The target is a sterol-binding protein from Bacteroidota, and the sequence used here may be just one domain of it. Its binding site is a largely hydrophobic surface, formed mostly by helices with some strand and loop residues, and rich in leucine and methionine.

Target sequence: MNNEVFDQLKEKAEAAEAIGGTLKFEVGDLIVYVDGSGNSNIVSQENGEADCTITTTAEVLMDLKNGDLNPMMAVMGGKIKIGGDMGLAMKVQTLLG

Starting binder: MSLAKLMIIVIAGVIATYLIAFIDKGEDSRDLIRLMRKNYKEYREEAEEAGDEEAIEIIKKMEKKNIKLLKKLLEN

Predicted starting complex, target first:
């Protein structure tokens, strides 16, 4: 489960243009670290500091999908957290789109 | 609610929808597009209630772009 998700995110993110900084996804135990500070995005499971960190869980994502939670409630309740550089957070749509 | 906080909520919702697409392989792609449209409706309603015309226009542009990108992602 986590290995397949990581491999898919890694493949997508490494194919995208470098994001100009470091971005970490924390989804429960799954860590996806995107080092886009160079000429390309280098993706690993390293749990270090990043310029932008996005934190949630699979349970929260499932609650959002099922309609039991909405993004307003998730952010206000601390169930989704975006810390650091918001410019990098906005590049997720380019990174994974 | 401030414009900055609303934008954080919008970004979080977009990120969450993309993460769901990668994590939940058993879900129909039309359900995720419907989820994104529903979330954008709530964002627009919040901005309208606040009377923030600039936020309304930003949210409309973001919805159009992000729906297009999500559809492209789900085609893979």

The binder, a 76-residue miniprotein with three helices, made most of its contacts through the first helix. Each round altered the best design so far, called the parent, and was judged against it. All structures and effects described here came from computer prediction, and none was measured.

## Round 1: Ile9Met/Glu42Asp

The binder's Ile9 lay against the target's Pro71, Met72 and Val75, while its Glu42 hydrogen-bonded to the target's Asn70. With both replaced, the design ranked far lower and could not be placed reliably on the target. Methionine's flexibility or aspartate's shorter reach could have been responsible.

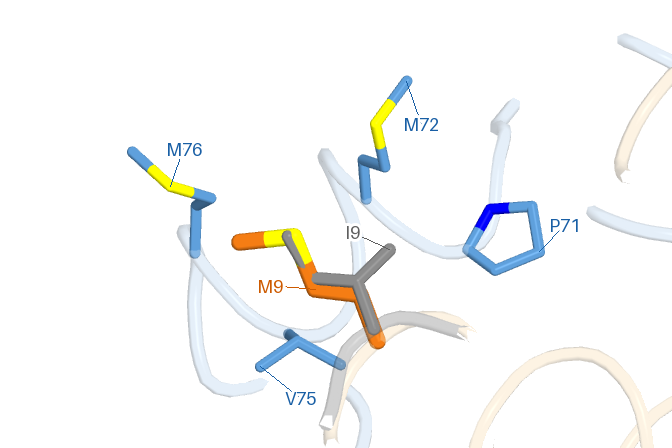
Ile9Met beside the target's Pro71, Met72 and Val75, with the old side chain in gray, the new one in orange and target residues in blue. The close-ups each come from a single predicted structure, whose polar contacts are dashed; the text follows the consensus of the predictions, so the two can differ.

## Round 2: Phe22Leu

The binder's Phe22 rested on the target's Gln8, Leu9, Lys12 and Leu96. The predicted effect of leucine was negative, and the binding geometry became uncertain. The smaller side chain may have covered this patch less well than the ring.

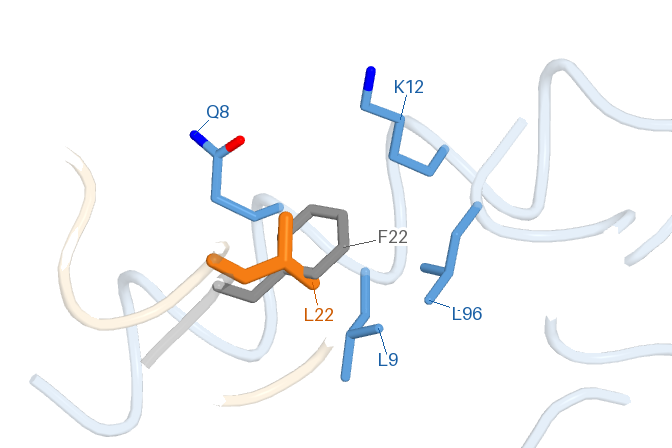
Phe22Leu with the target's Gln8, Leu9, Lys12 and Leu96.

## Round 3: Ala16Ile

Ala16 of the binder only grazed the target's Leu61, Leu64 and Ile80. The modelled interaction got weaker with isoleucine, and no dependable arrangement emerged. Perhaps the gap was too tight for a branched side chain.

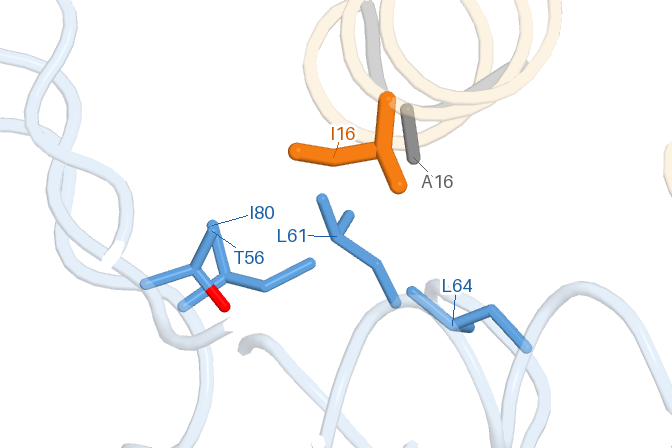
Ala16Ile near the target's Thr56, Leu61, Leu64 and Ile80.

## Round 4: Phe22Met

Methionine was next to replace the ring lying on the target's Gln8, Leu9, Lys12 and Leu96. This variant ranked lower, with its position on the target unresolved. Together with the leucine result, this suggested that hydrophobicity alone was not enough here.

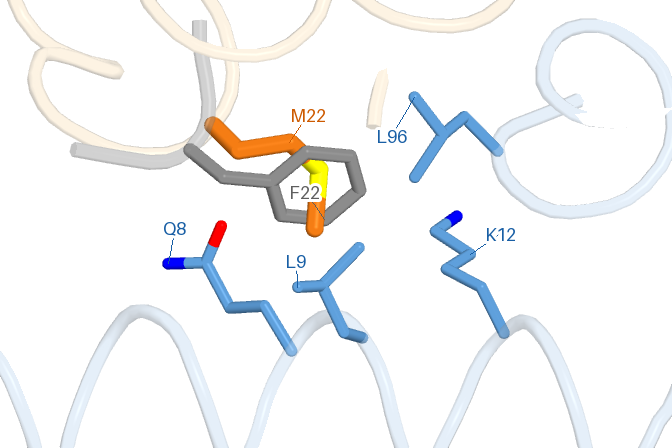
Phe22Met among the target's Gln8, Leu9, Lys12 and Leu96.

## Round 5: Ile15Met

The binder's Ile15 nestled against the target's Ile54 and Val92. Methionine was predicted to weaken binding. The modelled complex was too uncertain to interpret, though a compact, branched side chain plausibly suited these neighbors better.

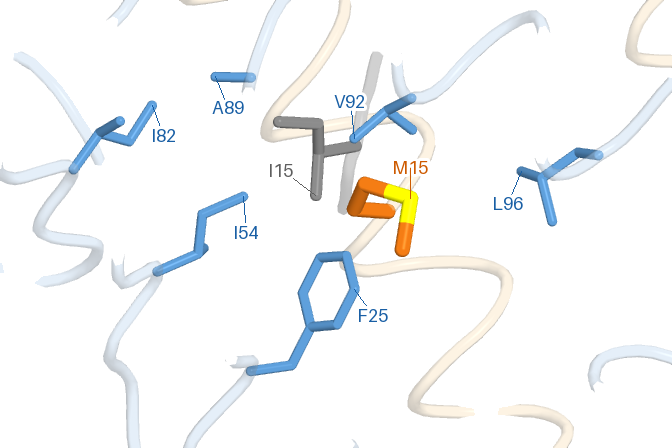
Ile15Met with the target's Phe25, Ile54, Ala89 and Val92.

## Round 6: Tyr43Arg/Leu73Ala

Tyr43, on the binder's second helix, leaned on the target's Pro71, and Leu73, on the third, brushed the target's Lys12 and Leu96. The predicted effect was strongly negative, leaving no trustworthy placement. Aromatic rings stack well on proline and leucines often brace helical bundles, so either loss could have mattered.

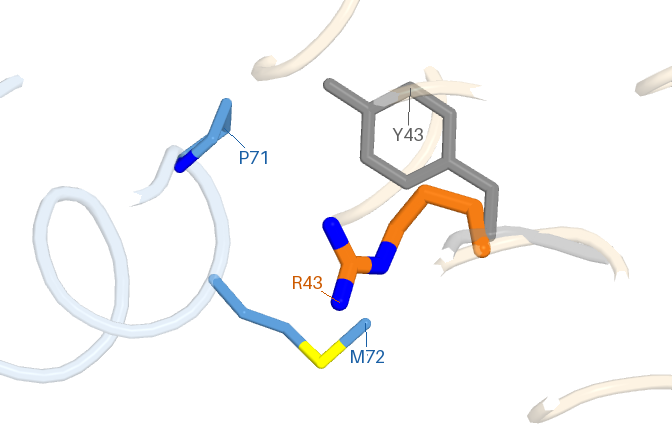
Tyr43Arg, overlaid on the earlier design's pose, near the target's Pro71 and Met72.

## Round 7: Leu35Thr

The binder's Leu35 touched the target's Leu64. With threonine, the modelled interaction got much weaker and the binder's location was unclear. A small polar residue probably made a poor substitute in this hydrophobic spot.

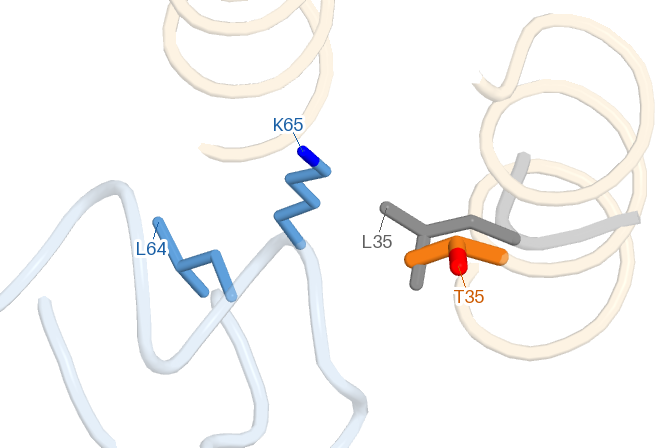
Leu35Thr beside the target's Leu64 and Lys65.

## Round 8: Phe22Ile/Leu69Val

Phe22 still covered the target's Gln8, Leu9, Lys12 and Leu96, and the binder's Leu69 met the target's Gln93. The pair of changes ranked higher, and this design became the parent.

Ile22 kept the ring's partners except Lys12, which the binder's Leu73 took up, and Val69 stayed on Gln93. The binder's Ile15 also reached the target's Ala89, while its Asn66 lost a hydrogen bond to Gln93. The smaller side chains may have let the helices settle differently, but neither change was tested alone.

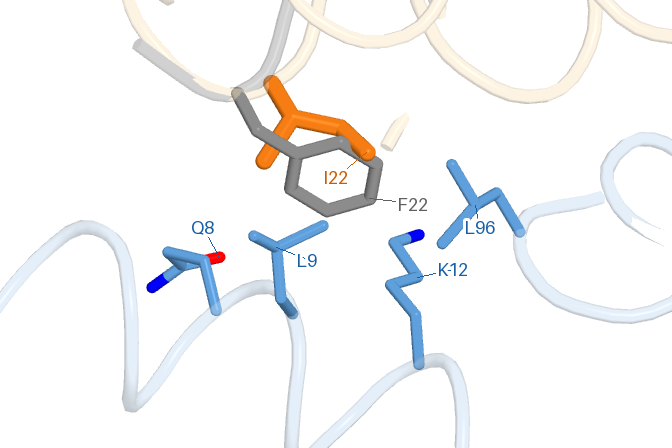
Phe22Ile with the target's Gln8, Leu9, Lys12 and Leu96.

## Round 9: Leu35Tyr

In the new parent, Leu35 only skimmed the target's Leu64 and Lys65. Tyrosine was predicted to weaken binding sharply. It did contact Leu64 and hydrogen-bond to its backbone, but the binder's Ile15 and Leu19 lost the target's Ala89 and Phe25, respectively. The bulky ring may have shifted the first helix.

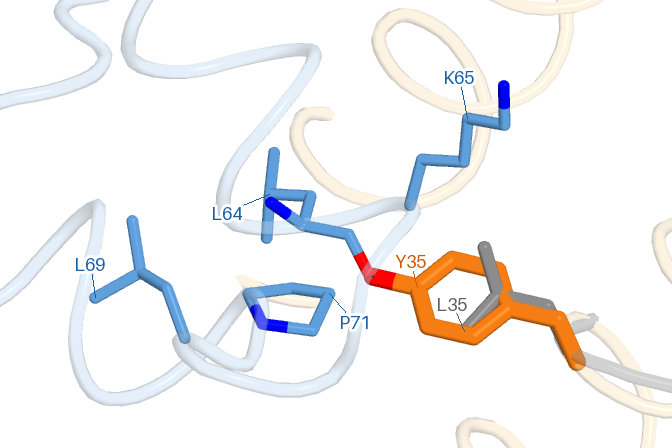
Leu35Tyr near the target's Leu64, Lys65, Leu69 and Pro71.

## Round 10: Ile15Met

This change was tried again on the current parent, where Ile15 touched the target's Ile54, Ala89 and Val92. It ranked far lower.

Met15 traded Ala89 for the target's Phe25. The binder's Ile22 and Leu73 lost the target's Leu96 and Lys12, although its Tyr18 gained Leu96 and its Asn66 bonded to Gln93 again. Methionine had now fared poorly in both backgrounds, suggesting that this pocket favored isoleucine's shape.

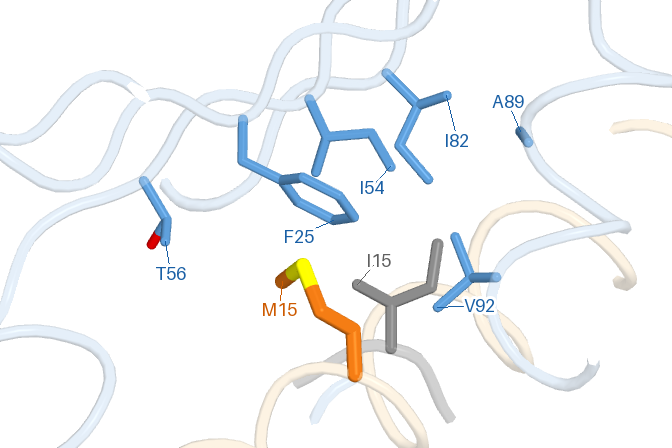
Ile15Met amid the target's Phe25, Ile54, Ala89 and Val92.

## Round 11: Lys5Glu

The binder's Lys5 lay along the target's Met76. Reversing its charge left the modelled interaction about the same, and the parent was kept. Glu5 had no consistent partner on the target, so the lysine's contact probably contributed little.

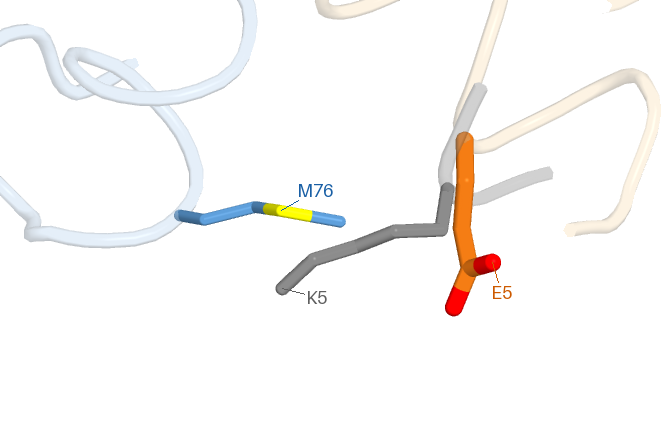
Lys5Glu next to the target's Met76.

## Round 12: Ile9Thr/Ile20Val

The binder's Ile9 sat on the target's Pro71, Met72 and Val75, and its Ile20 on Leu61 and Lys65. Shrinking both had a negative predicted effect. Val20 kept its partners, but Thr9 no longer reached Val75, and the binder's Ile15 and Leu19 lost Ala89 and Phe25. Reduced hydrophobic coverage was a likely cause, though it could not be assigned to either change.

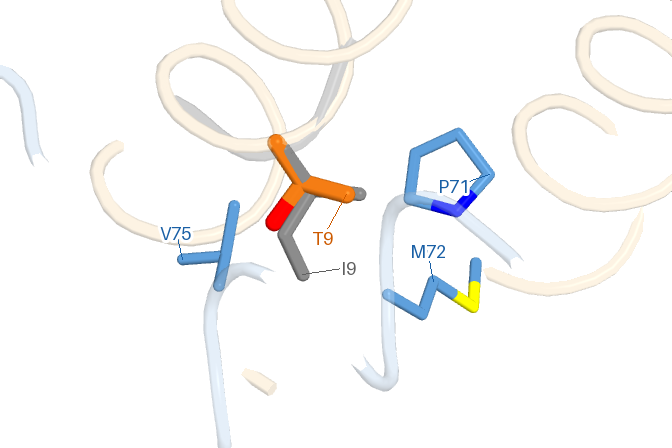
Ile9Thr with the target's Pro71, Met72 and Val75.

## Round 13: Ile23Val

Ile23, at the end of the binder's first helix, contacted the target's Val5. Trimming it to valine made the modelled interaction much weaker. Yet Val23 still met Val5, and the binder's Tyr18 and Asn66 gained contacts with the target's Leu96 and Gln93. The contacts did not explain the drop.

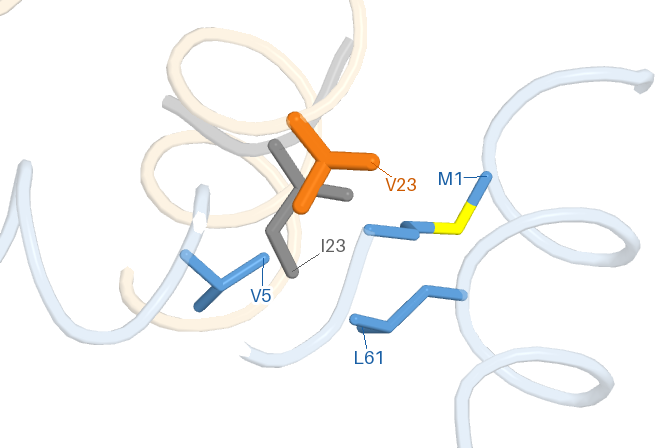
Ile23Val near the target's Met1, Val5 and Leu61.

## Round 14: Glu27Ala

The binder's loop residue Glu27 had formed a salt bridge with the target's Lys65 in the starting design, but hardly reached it in the parent. Alanine was predicted to strengthen binding and was carried forward.

Ala27 was similarly remote from Lys65, and the binder's Ile15 and Leu19 lost Ala89 and Phe25, so the contacts offered no explanation. Evidently the glutamate was dispensable in this model.

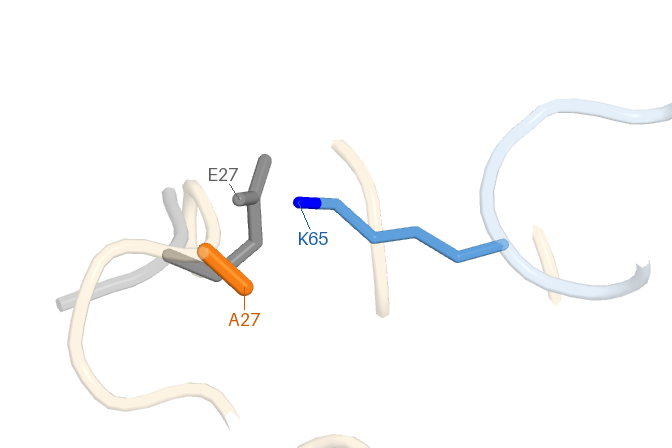
Glu27Ala beside the target's Lys65.

## Round 15: Ile8Thr

The binder's Ile8 rested against the target's Met86. The predicted effect of threonine was positive, making this the new parent. Thr8 held on to Met86, the binder's Ile11 now reached it too, and Ile15 regained the target's Ala89. A smaller residue may have let the first helix sit closer.

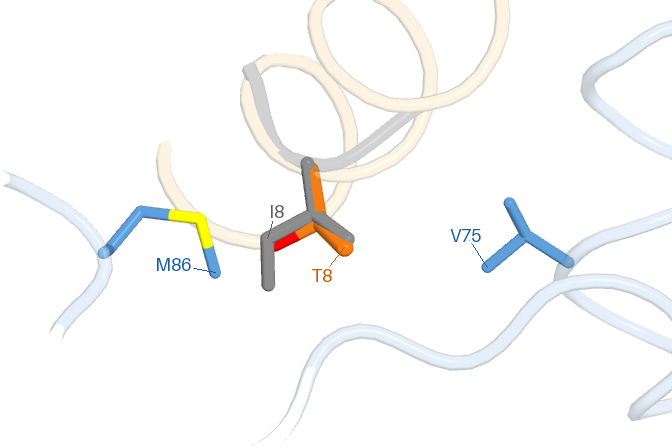
Ile8Thr with the target's Val75 and Met86.

## Round 16: Leu35Val

Leu35 remained in only marginal contact with the target's Leu64 and Lys65. The valine variant ranked far lower.

Val35 was just as marginal. Elsewhere, the binder's Asn66 hydrogen-bonded to the target's Gln93 and its Val69 met Gly97, while Ile15 lost Ala89. Since threonine, tyrosine and valine all carried large penalties, leucine may have been supporting the binder's own fold.

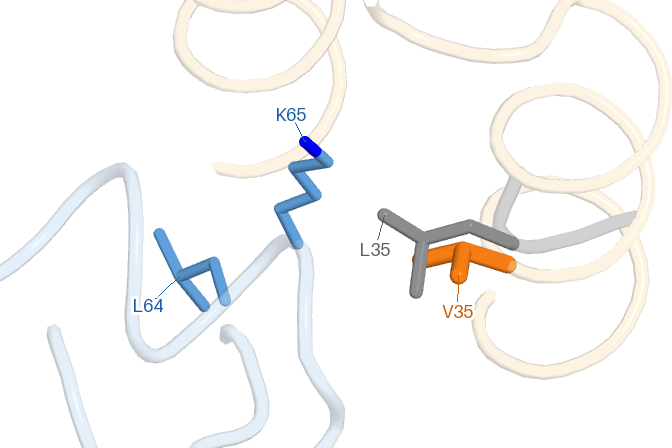
Leu35Val near the target's Leu64 and Lys65.

## What the target wants

The best design came from round 15 and carried Ile8Thr/Phe22Ile/Glu27Ala/Leu69Val. It ranked far higher than the start, and its interface was predicted with confidence.

Final binder: MSLAKLMTIVIAGVIATYLIAIIDKGADSRDLIRLMRKNYKEYREEAEEAGDEEAIEIIKKMEKKNIKVLKKLLEN

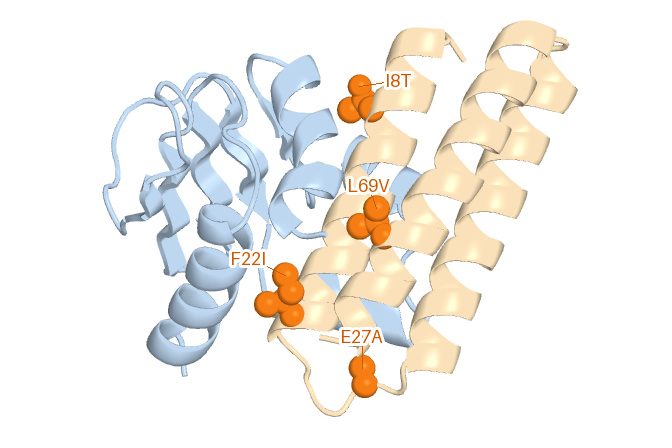
The whole final complex, with the target in pale blue, the binder in pale orange and side chains that differ from the start as orange spheres.

The predictions favor a hydrophobic first helix with closely fitted side chains. The binder's Ile9 covered the target's Pro71, Met72 and Val75, its Ile11 covered Ile82, Met86, Ala89 and Met90, and its Ile15 met Ile54, Ala89 and Val92. Further along, Leu19 and Ile20 lay on the target's Leu61, and Ile23 on Val5. Around these, the binder's Tyr18 met the target's Gln93 and Leu96, its Tyr43 rested on Pro71, and its Asp24 formed a salt bridge with Lys65.

On the binder, the predictions prefer threonine to isoleucine at 8, alanine at 16 and 27, and leucine at 35, with Ile22 and Val69 supported only as a pair. Position 5 tolerated either charge. They argue against methionine at 15, isoleucine at 16, leucine or methionine in place of Phe22, valine at 23, and threonine, tyrosine or valine at 35. Changes at 9, 20, 42, 43 and 73 also call for caution, though they were tried only in pairs. Extra hydrogen bonds did not guarantee a better rank, and the fit of the hydrophobic side chains appears to matter more.